Shaping a minibinder against FadD13

A lone tyrosine sits in a loop on the surface of FadD13, a long-chain-fatty-acid–CoA ligase from Actinomycetes. It is the only aromatic residue in a site otherwise made mostly of glycines, aliphatic side chains and charges, and that site is the target of a 94-residue helical minibinder.

The target sequence: MRIAGRIKDLVVRGGENISPREIEELLHTHPDIVDGHVIGVPDAKYGEELMAVVKLRNDAPELTIERLREYCMGRIARFKIPRYLWIVDEFPMTVTGKVRKVEMRQQALEYLRGQQ

The starting binder: DDGDNEGEEEIYLLYKAFIKKAMKILEDAENMSNKEKRKYYIKILNSAKKLAKRIKAMAEKDPDIDKDYAKLMIAFTEAFAEPIKERLEEIANQ

Folding the sequences together gives this model.
């Protein structure tokens, strides 16, 4: 993979370049999260905003954006804490088990429209 | 998909530049009356239309660009612009 492909993963929020990887690493420490991905979505105030797309373990209690933000507080810089949380049953995957990030971002946009 | 290429990177950089420029325009217009803001909102909407057309043309010319990626970046451009379009319509109805 070229370095250029990793530039596509960056999120620019309020003029700050944010790597999803740092946030994803923190999400993986959460006891109820099986796997998590962080993507940028369009935002009129900040240009882009952070969305956490998360799969919970089957017996996990409900995770709200408020609880996720509380978990993140003090563990990463405040501007890196996701504004949106989308709980999914499954990520969009290739047959080889890789996440289809283009499809995930398309679905995220549809999810946000449903929240309006 | 791991099929990233230089054309897709260029599309992303054009999108990022569009966002940055649009945010600057909104900042410059922040303290203007709603009537005066119309000019700036129209500028952003025209830029969004131009970017969407450019992305579509790039994907049509370069078979290595994933058409789903191009559609995504067009959708993101339009999603960013939609609140601005709604705001412009509100001003027109005052």
């Amino acid at each position: 993979m070229r370095i250029a492909g990793r530039i596509k993963d960056l999120v620019v929020r309020g003029g700050e370049n944010i790597s999803p990887r740092e946030i994803e690493e923190l999400l993986h420490t959460h006891p109820d999260i099986v796997d998590g991905h962080v993507i940028g979505v369009p935002d009129a105030k900040y240009g882009e905003e952070l969305m956490a797309v998360v799969k919970l373990r089957n017996d996990a209690p409900e995770l709200t954006i408020e609880r996720l933000r509380e978990y993140c507080m003090g563990r990463i810089a405040r501007f890196k804490i996701p504004r949106y949380l989308w709980i999914v049953d499954e990520f969009p995957m290739t047959v080889t088990g890789k996440v289809r990030k283009v499809e995930m971002r398309q679905q995220a946009l549809e999810y946000l429209r449903g929240q309006q | 998909d791991d099929g990233d290429n230089e054309g897709e990177e260029e599309i992303y950089l054009l999108y990022k530049a569009f966002i940055k420029k649009a945010m600057k325009i909104l900042e410059d217009a922040e303290n203007m009356s709603n009537k005066e803001k119309r000019k700036y909102y129209i500028k952003i909407l025209n830029s969004a239309k131009k970017l969407a057309k450019r992305i579509k043309a790039m994907a049509e010319k370069d078979p290595d660009i994933d058409k789903d990626y191009a559609k995504l970046m067009i959708a993101f451009t339009e999603a960013f612009a939609e609140p601005i379009k709604e705001r412009l319509e509100e001003i027109a109805n005052q």

Every structure and outcome here is a computed prediction, untested by experiment. Each mutant is compared with the parent, meaning the best design so far, and substitutions always belong to the binder.

We begin in the binder's helix 3 with F76M. The phenylalanine rests against target V41, P42, R105 and L109. Engineered into the parent, F76M tightens predicted binding. Methionine gives up R105 and keeps the rest, while over in helix 1, binder Y15 and K16 gain hydrogen bonds to target E48 and N17. A flexible chain may let the whole binder settle better than a rigid ring does. This mutant becomes the parent.

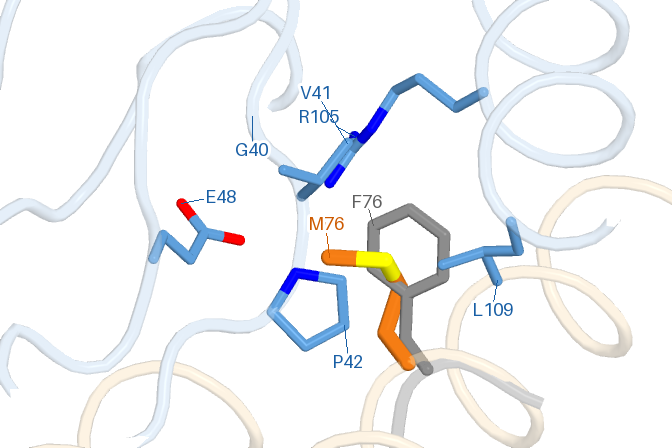
F76M near target V41, P42, R105 and L109, with the old side chain gray, the new one orange and target residues blue. Here and below, any dashes link polar atoms that lie close in one sampled model; the discussion ignores those that don't recur across predictions.

E9D+L72Y changes a helix 1 glutamate that touches target I7 and a helix 3 leucine nestled against target V102, R105 and Q106. So here's the deal with this mutant: it is predicted to bind far worse. No reliable bound arrangement emerges. Tyrosine may be too bulky against that target helix, though the shortened acid could share the blame.

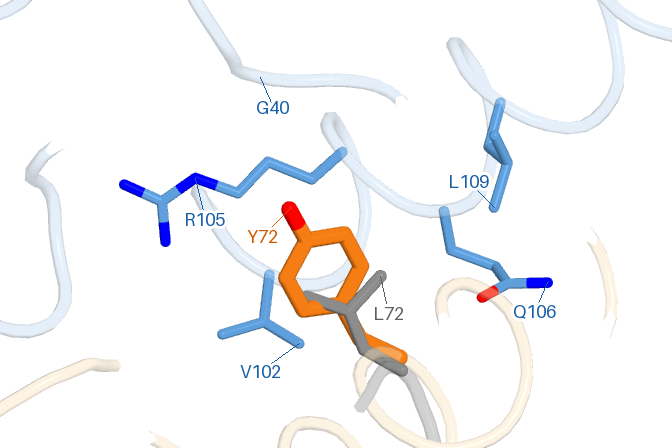
L72Y beside target V102, R105, Q106 and L109.

E8Q swaps an acid for an amide in helix 1, where binder E8 forms a salt bridge with target K8. With E8Q in place, modelled binding is much weaker than the parent's, and the binder's placement becomes uncertain. Glutamine is almost the same size as glutamate, so the missing charge is the likely cause.

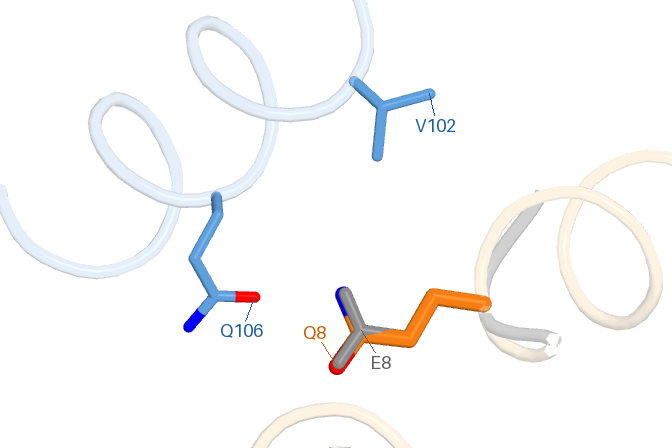
E8Q with target V102 and Q106, the old binder laid over the new pose.

L72E puts a charge where the leucine meets target V102, R105 and Q106. Following this substitution, the binder is expected to hold far less tightly, and it finds no convincing position. An acid near an arginine sounds attractive, but the leucine probably covers a greasy surface, including the arginine's carbon stem, where burying a carboxylate is costly.

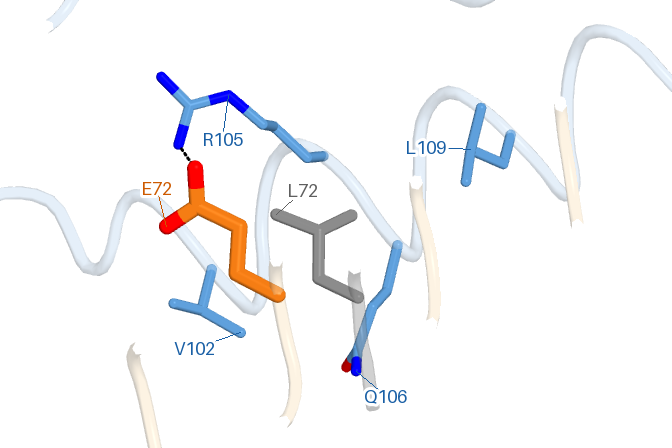
L72E beside target V102, R105, Q106 and L109.

Next door in helix 3, M73E replaces a methionine with no consistent target contact. Built into the parent, it loosens predicted binding. The glutamate does form a salt bridge with target R105, but exposed charge pairs often earn little, and the methionine may have been supporting the binder's own fold.

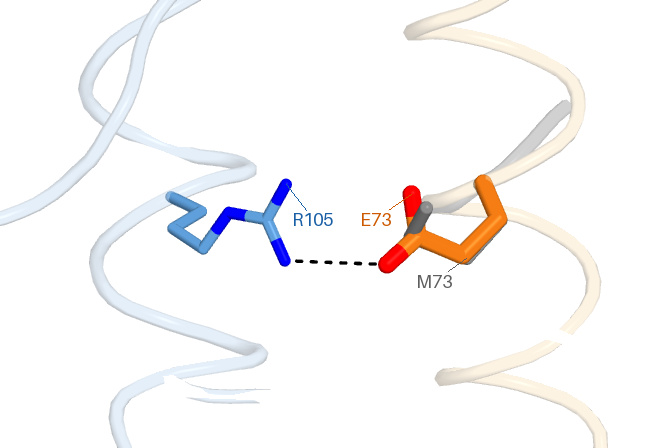
M73E and target R105.

L72A+M76Q trims the leucine facing target V102, R105 and Q106, and puts an amide in place of the methionine on target V41, P42 and L109. The prediction for this mutant is that it binds far worse, with no dependable docking. Both changes remove hydrophobic surface from helix 3, a plausible cause, but their effects cannot be separated.

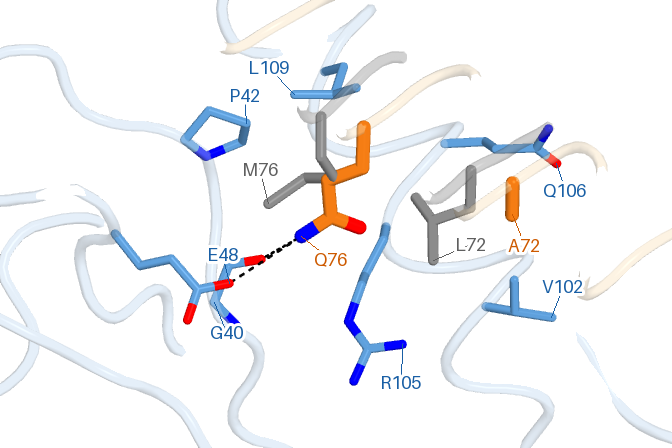
L72A+M76Q among target P42, E48, V102, R105, Q106 and L109.

D4Y+M76Y introduces tyrosines in the N-terminal loop, where binder D4 touches target R6, and at the methionine lying on target V41, P42 and L109. With both in place, computed binding is weaker. Binder Y4 only grazes target R2. Binder Y76 keeps the methionine's partners, adds target R105 and G40, and hydrogen bonds to the G40 backbone. Those extra contacts do not rescue the mutant, perhaps because the ring fits poorly or because the loop loses R6.

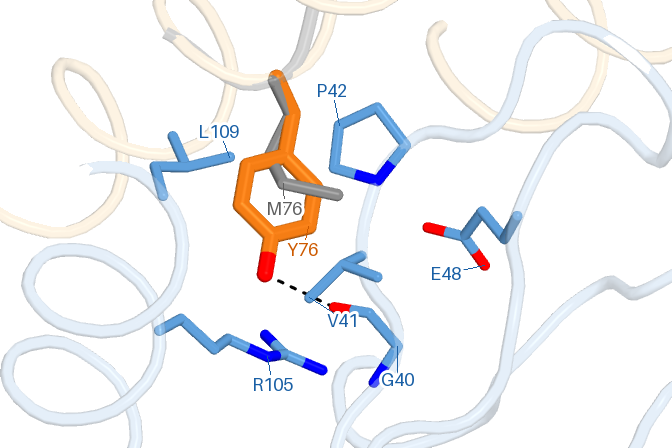
M76Y against target G40, V41, P42, R105 and L109.

I19N+L72F alters a helix 1 isoleucine lying over target G47, along with the leucine on target V102, R105 and Q106. After these substitutions, the binder is expected to bind much less tightly, and its position is unresolved. Either added polarity at 19 or added bulk at 72 could be responsible.

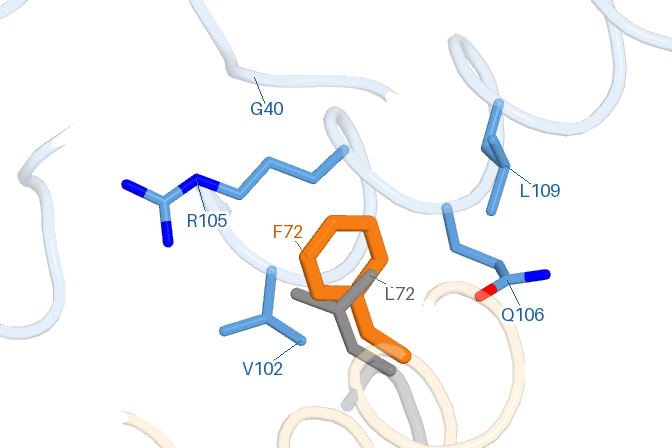
L72F, from I19N+L72F, near target V102, R105 and Q106.

E8G+L72A removes the side chain that pairs with target K8 and shortens the one that meets target V102, R105 and Q106. Introduced into the parent, the pair greatly loosens predicted binding. The complex has no trustworthy geometry, probably because each contacting helix loses a foothold. Glycine may also destabilize helix 1.

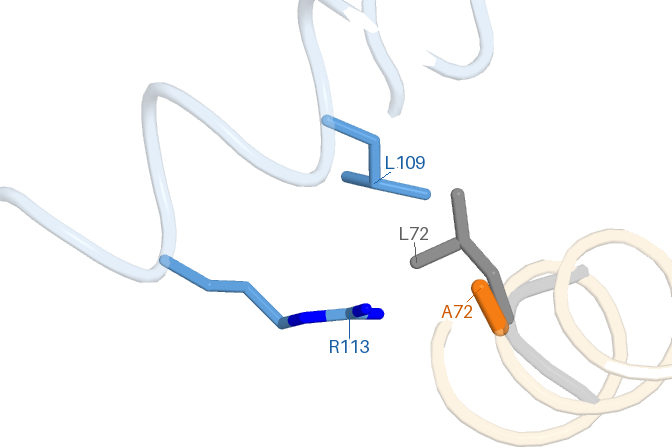
L72A with target L109 and R113, the old binder laid over the new pose.

Y12F takes the hydroxyl off a helix 1 ring that leans on target I7 and K8. Here's the deal with this one: it is predicted to bind better. The ring keeps I7 and trades K8 for target L10 and V12, while binder L10-facing helix 1 also moves its M23 contact from target G47 to G14. Without a hydroxyl to satisfy, the ring can presumably sit more comfortably among aliphatic side chains. Y12F joins F76M in the parent.

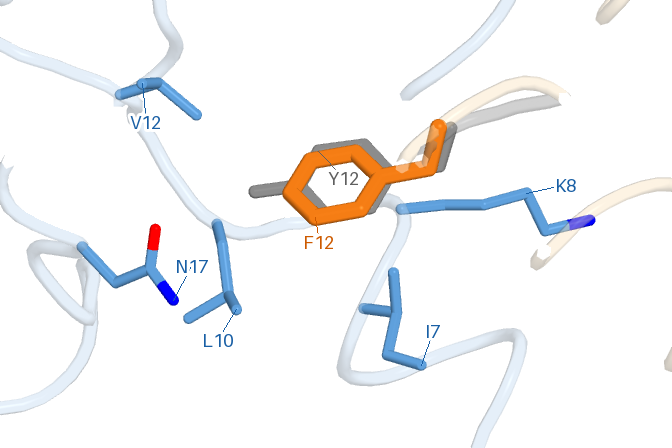
Y12F among target I7, K8, L10, V12 and N17.

E8P puts proline in place of the glutamate paired with target K8. With proline there, modelled binding is weaker than the parent's. Position 8 loses steady contact and the binder shifts: its K16 gains a salt bridge to target E48, but its Y15 lets go of E48 and its F12 leaves target V12. Both the lost charge and proline's strain on a helix may contribute.

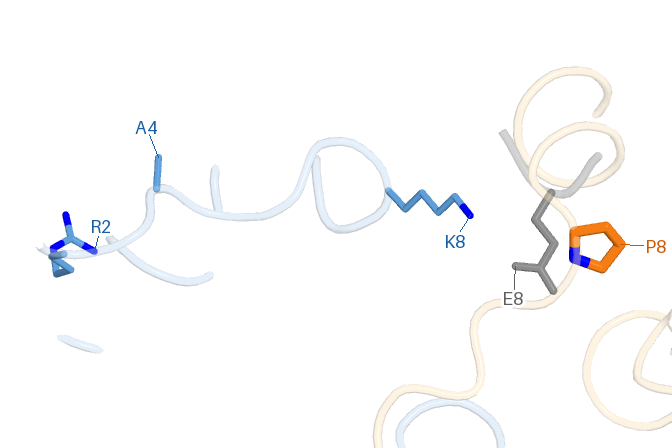
E8P near target R2, A4 and K8.

L72F now comes alone, replacing the leucine against target V102, R105 and Q106. Following L72F, the binder is expected to bind far less tightly, and no clear binding mode appears. Phenylalanine is thoroughly hydrophobic, so this spot seems to select for size and shape as well.

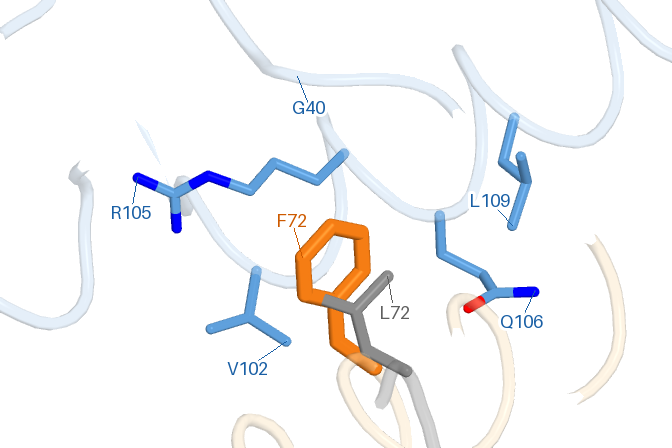
L72F beside target G40, V102, R105, Q106 and L109.

M76F restores the original ring where methionine now touches target V41, P42, E48 and L109. Put back into the parent, it sharply loosens predicted binding. The ring picks up target R105 but loses V41 and E48. Meanwhile binder F12 slips off target L10 and V12, and binder Y15 loses its hydrogen bond to E48. Position 76 appears to influence how helix 1 sits, too.

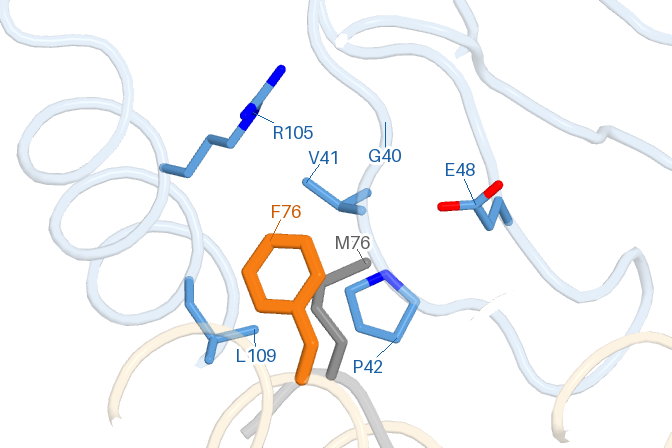
M76F against target V41, P42, E48, R105 and L109.

E8N offers target K8 a short, neutral amide instead of its glutamate partner. The story for this mutant is that it binds worse in the prediction. Asparagine makes no lasting contact, and a new salt bridge from binder D1 to target R6 does not make up the difference. Every replacement at 8 so far points to the charge, although the contacts do not explain why glutamine costs more than asparagine or proline.

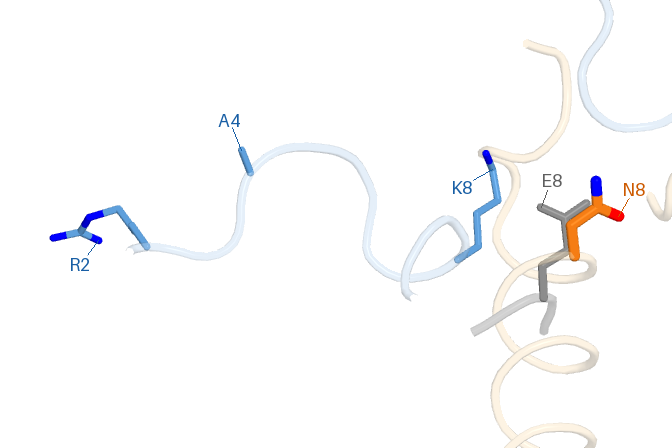
E8N near target R2, A4 and K8.

I19S puts a small polar residue where isoleucine covers target G47. With I19S in place, computed binding is weaker. Serine hardly reaches the glycine. Since glycine has no side chain, the binder probably has to supply the bulk that closes the gap.

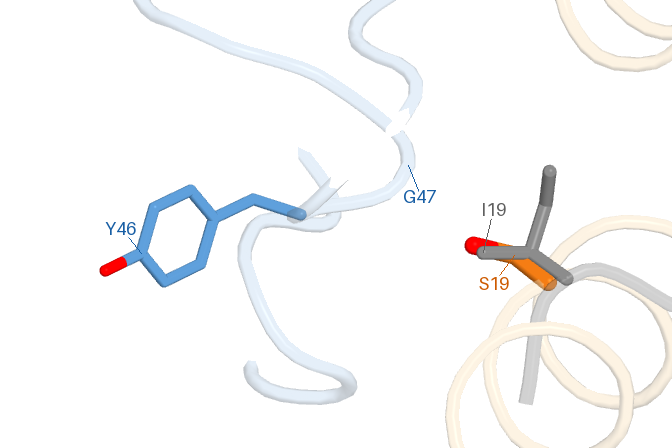
I19S beside target Y46 and G47.

D2Q+M23K changes a loop aspartate with no regular target partner and a helix 1 methionine touching target G14 and Y46, the site's lone tyrosine. Following these substitutions, the binder is expected to bind about as tightly as the parent, which stays unchanged. Binder Q2 remains unengaged, and K23 touches the same residues as methionine did, suggesting that lysine's carbon stem can stand in for it.

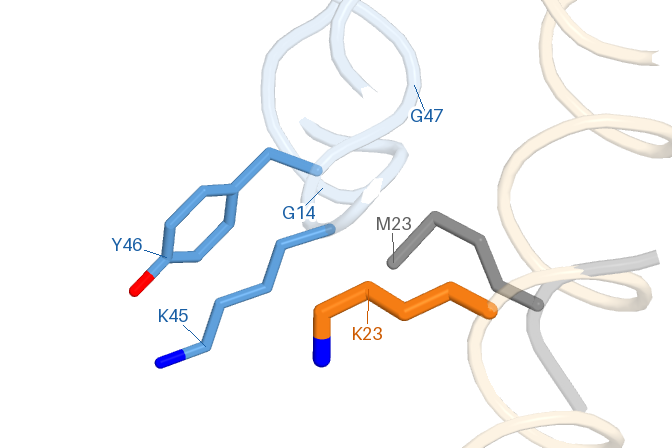
M23K near target G14, K45, Y46 and G47.

D4E+M23L lengthens a loop aspartate that has no stable contact in this parent and replaces the same methionine on target G14 and Y46. Engineered in together, they tighten predicted binding. Binder E4 lies against target R6 and I7 and hydrogen bonds to the I7 backbone, while L23 keeps the methionine's partners. Glutamate's extra reach is a tempting explanation, but leucine may also fit better, and neither is tested alone. Both pass into the parent.

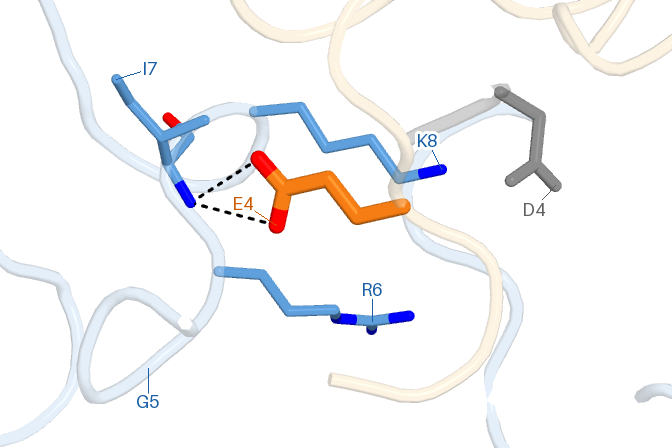
D4E with target G5, R6, I7 and K8, the old binder laid over the new pose.

I19W places the largest side chain where isoleucine meets target G47. Here's how this mutant fares: it is predicted to bind worse. Tryptophan still touches G47 but gains no new partner, so its bulk may simply be awkward against this loop.

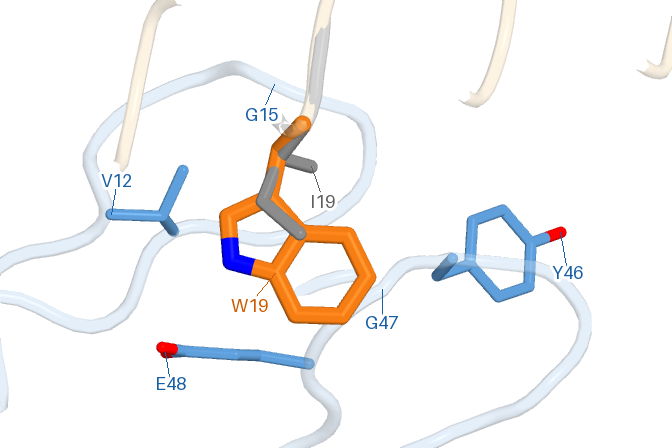
I19W among target V12, G15, Y46, G47 and E48.

E4G+F12E strips the loop glutamate that holds target R6 and I7, and puts an acid in place of the ring on target I7, L10, V12 and N17. With these in place, modelled binding is far weaker. Binder G4 merely brushes R6. Binder E12 touches target I7 and K8 and forms a salt bridge with target R105, leaving L10, V12 and N17, and binder Y15 loses target E48. The new charge pair probably cannot repay the lost packing, though either substitution could dominate.

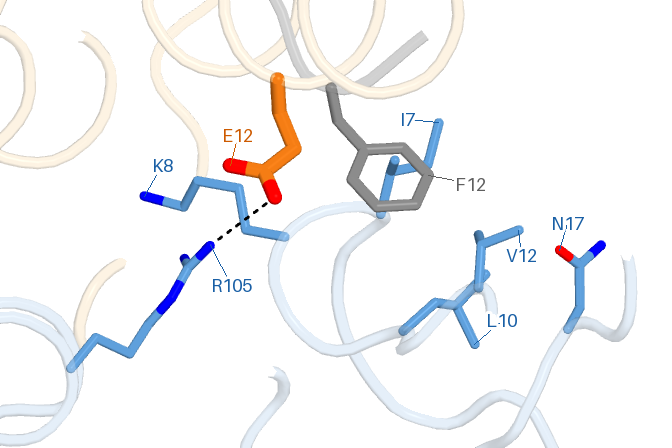
F12E among target I7, K8, L10, V12, N17 and R105.

The best design overall is D4E+Y12F+M23L+F76M. It is predicted to bind far better than the starting binder, with a confidently modelled interface.

Its sequence: DDGENEGEEEIFLLYKAFIKKALKILEDAENMSNKEKRKYYIKILNSAKKLAKRIKAMAEKDPDIDKDYAKLMIAMTEAFAEPIKERLEEIANQ

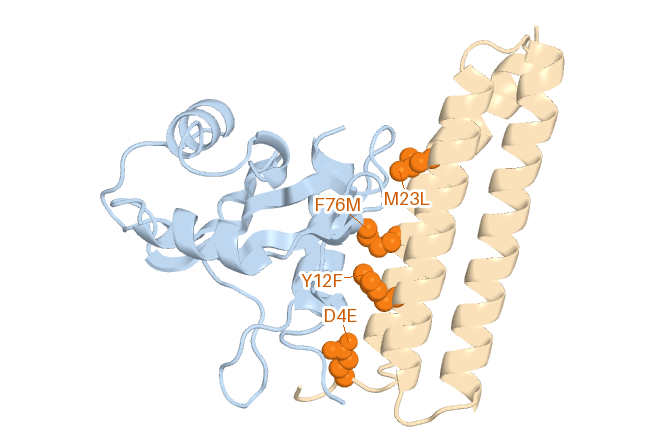
The final complex, with the target pale blue, the binder pale orange and side chains that differ from the start as orange spheres.

The predictions favor a binder that lays two helices on this site with closely fitted side chains. Helix 1 wants glutamate at 8 to pair with target K8, phenylalanine at 12 for target I7, L10 and V12, and a medium hydrophobe such as isoleucine at 19 over target G47. Binder Y15 and K16 add hydrogen bonds to target E48 and N17, though neither is varied here. Position 23, beside target Y46, seems more tolerant, and leucine there is favored together with glutamate at loop position 4.

On helix 3, the predictions favor leucine at 72 against target V102, R105 and Q106, and flexible methionine at 76 against target V41, P42 and L109. They argue against rings at either position, an acid at 72 or 73, a neutral residue at 8, and a very small or very large one at 19. They also discourage giving up a well-fitted hydrophobic side chain for the sake of a new salt bridge.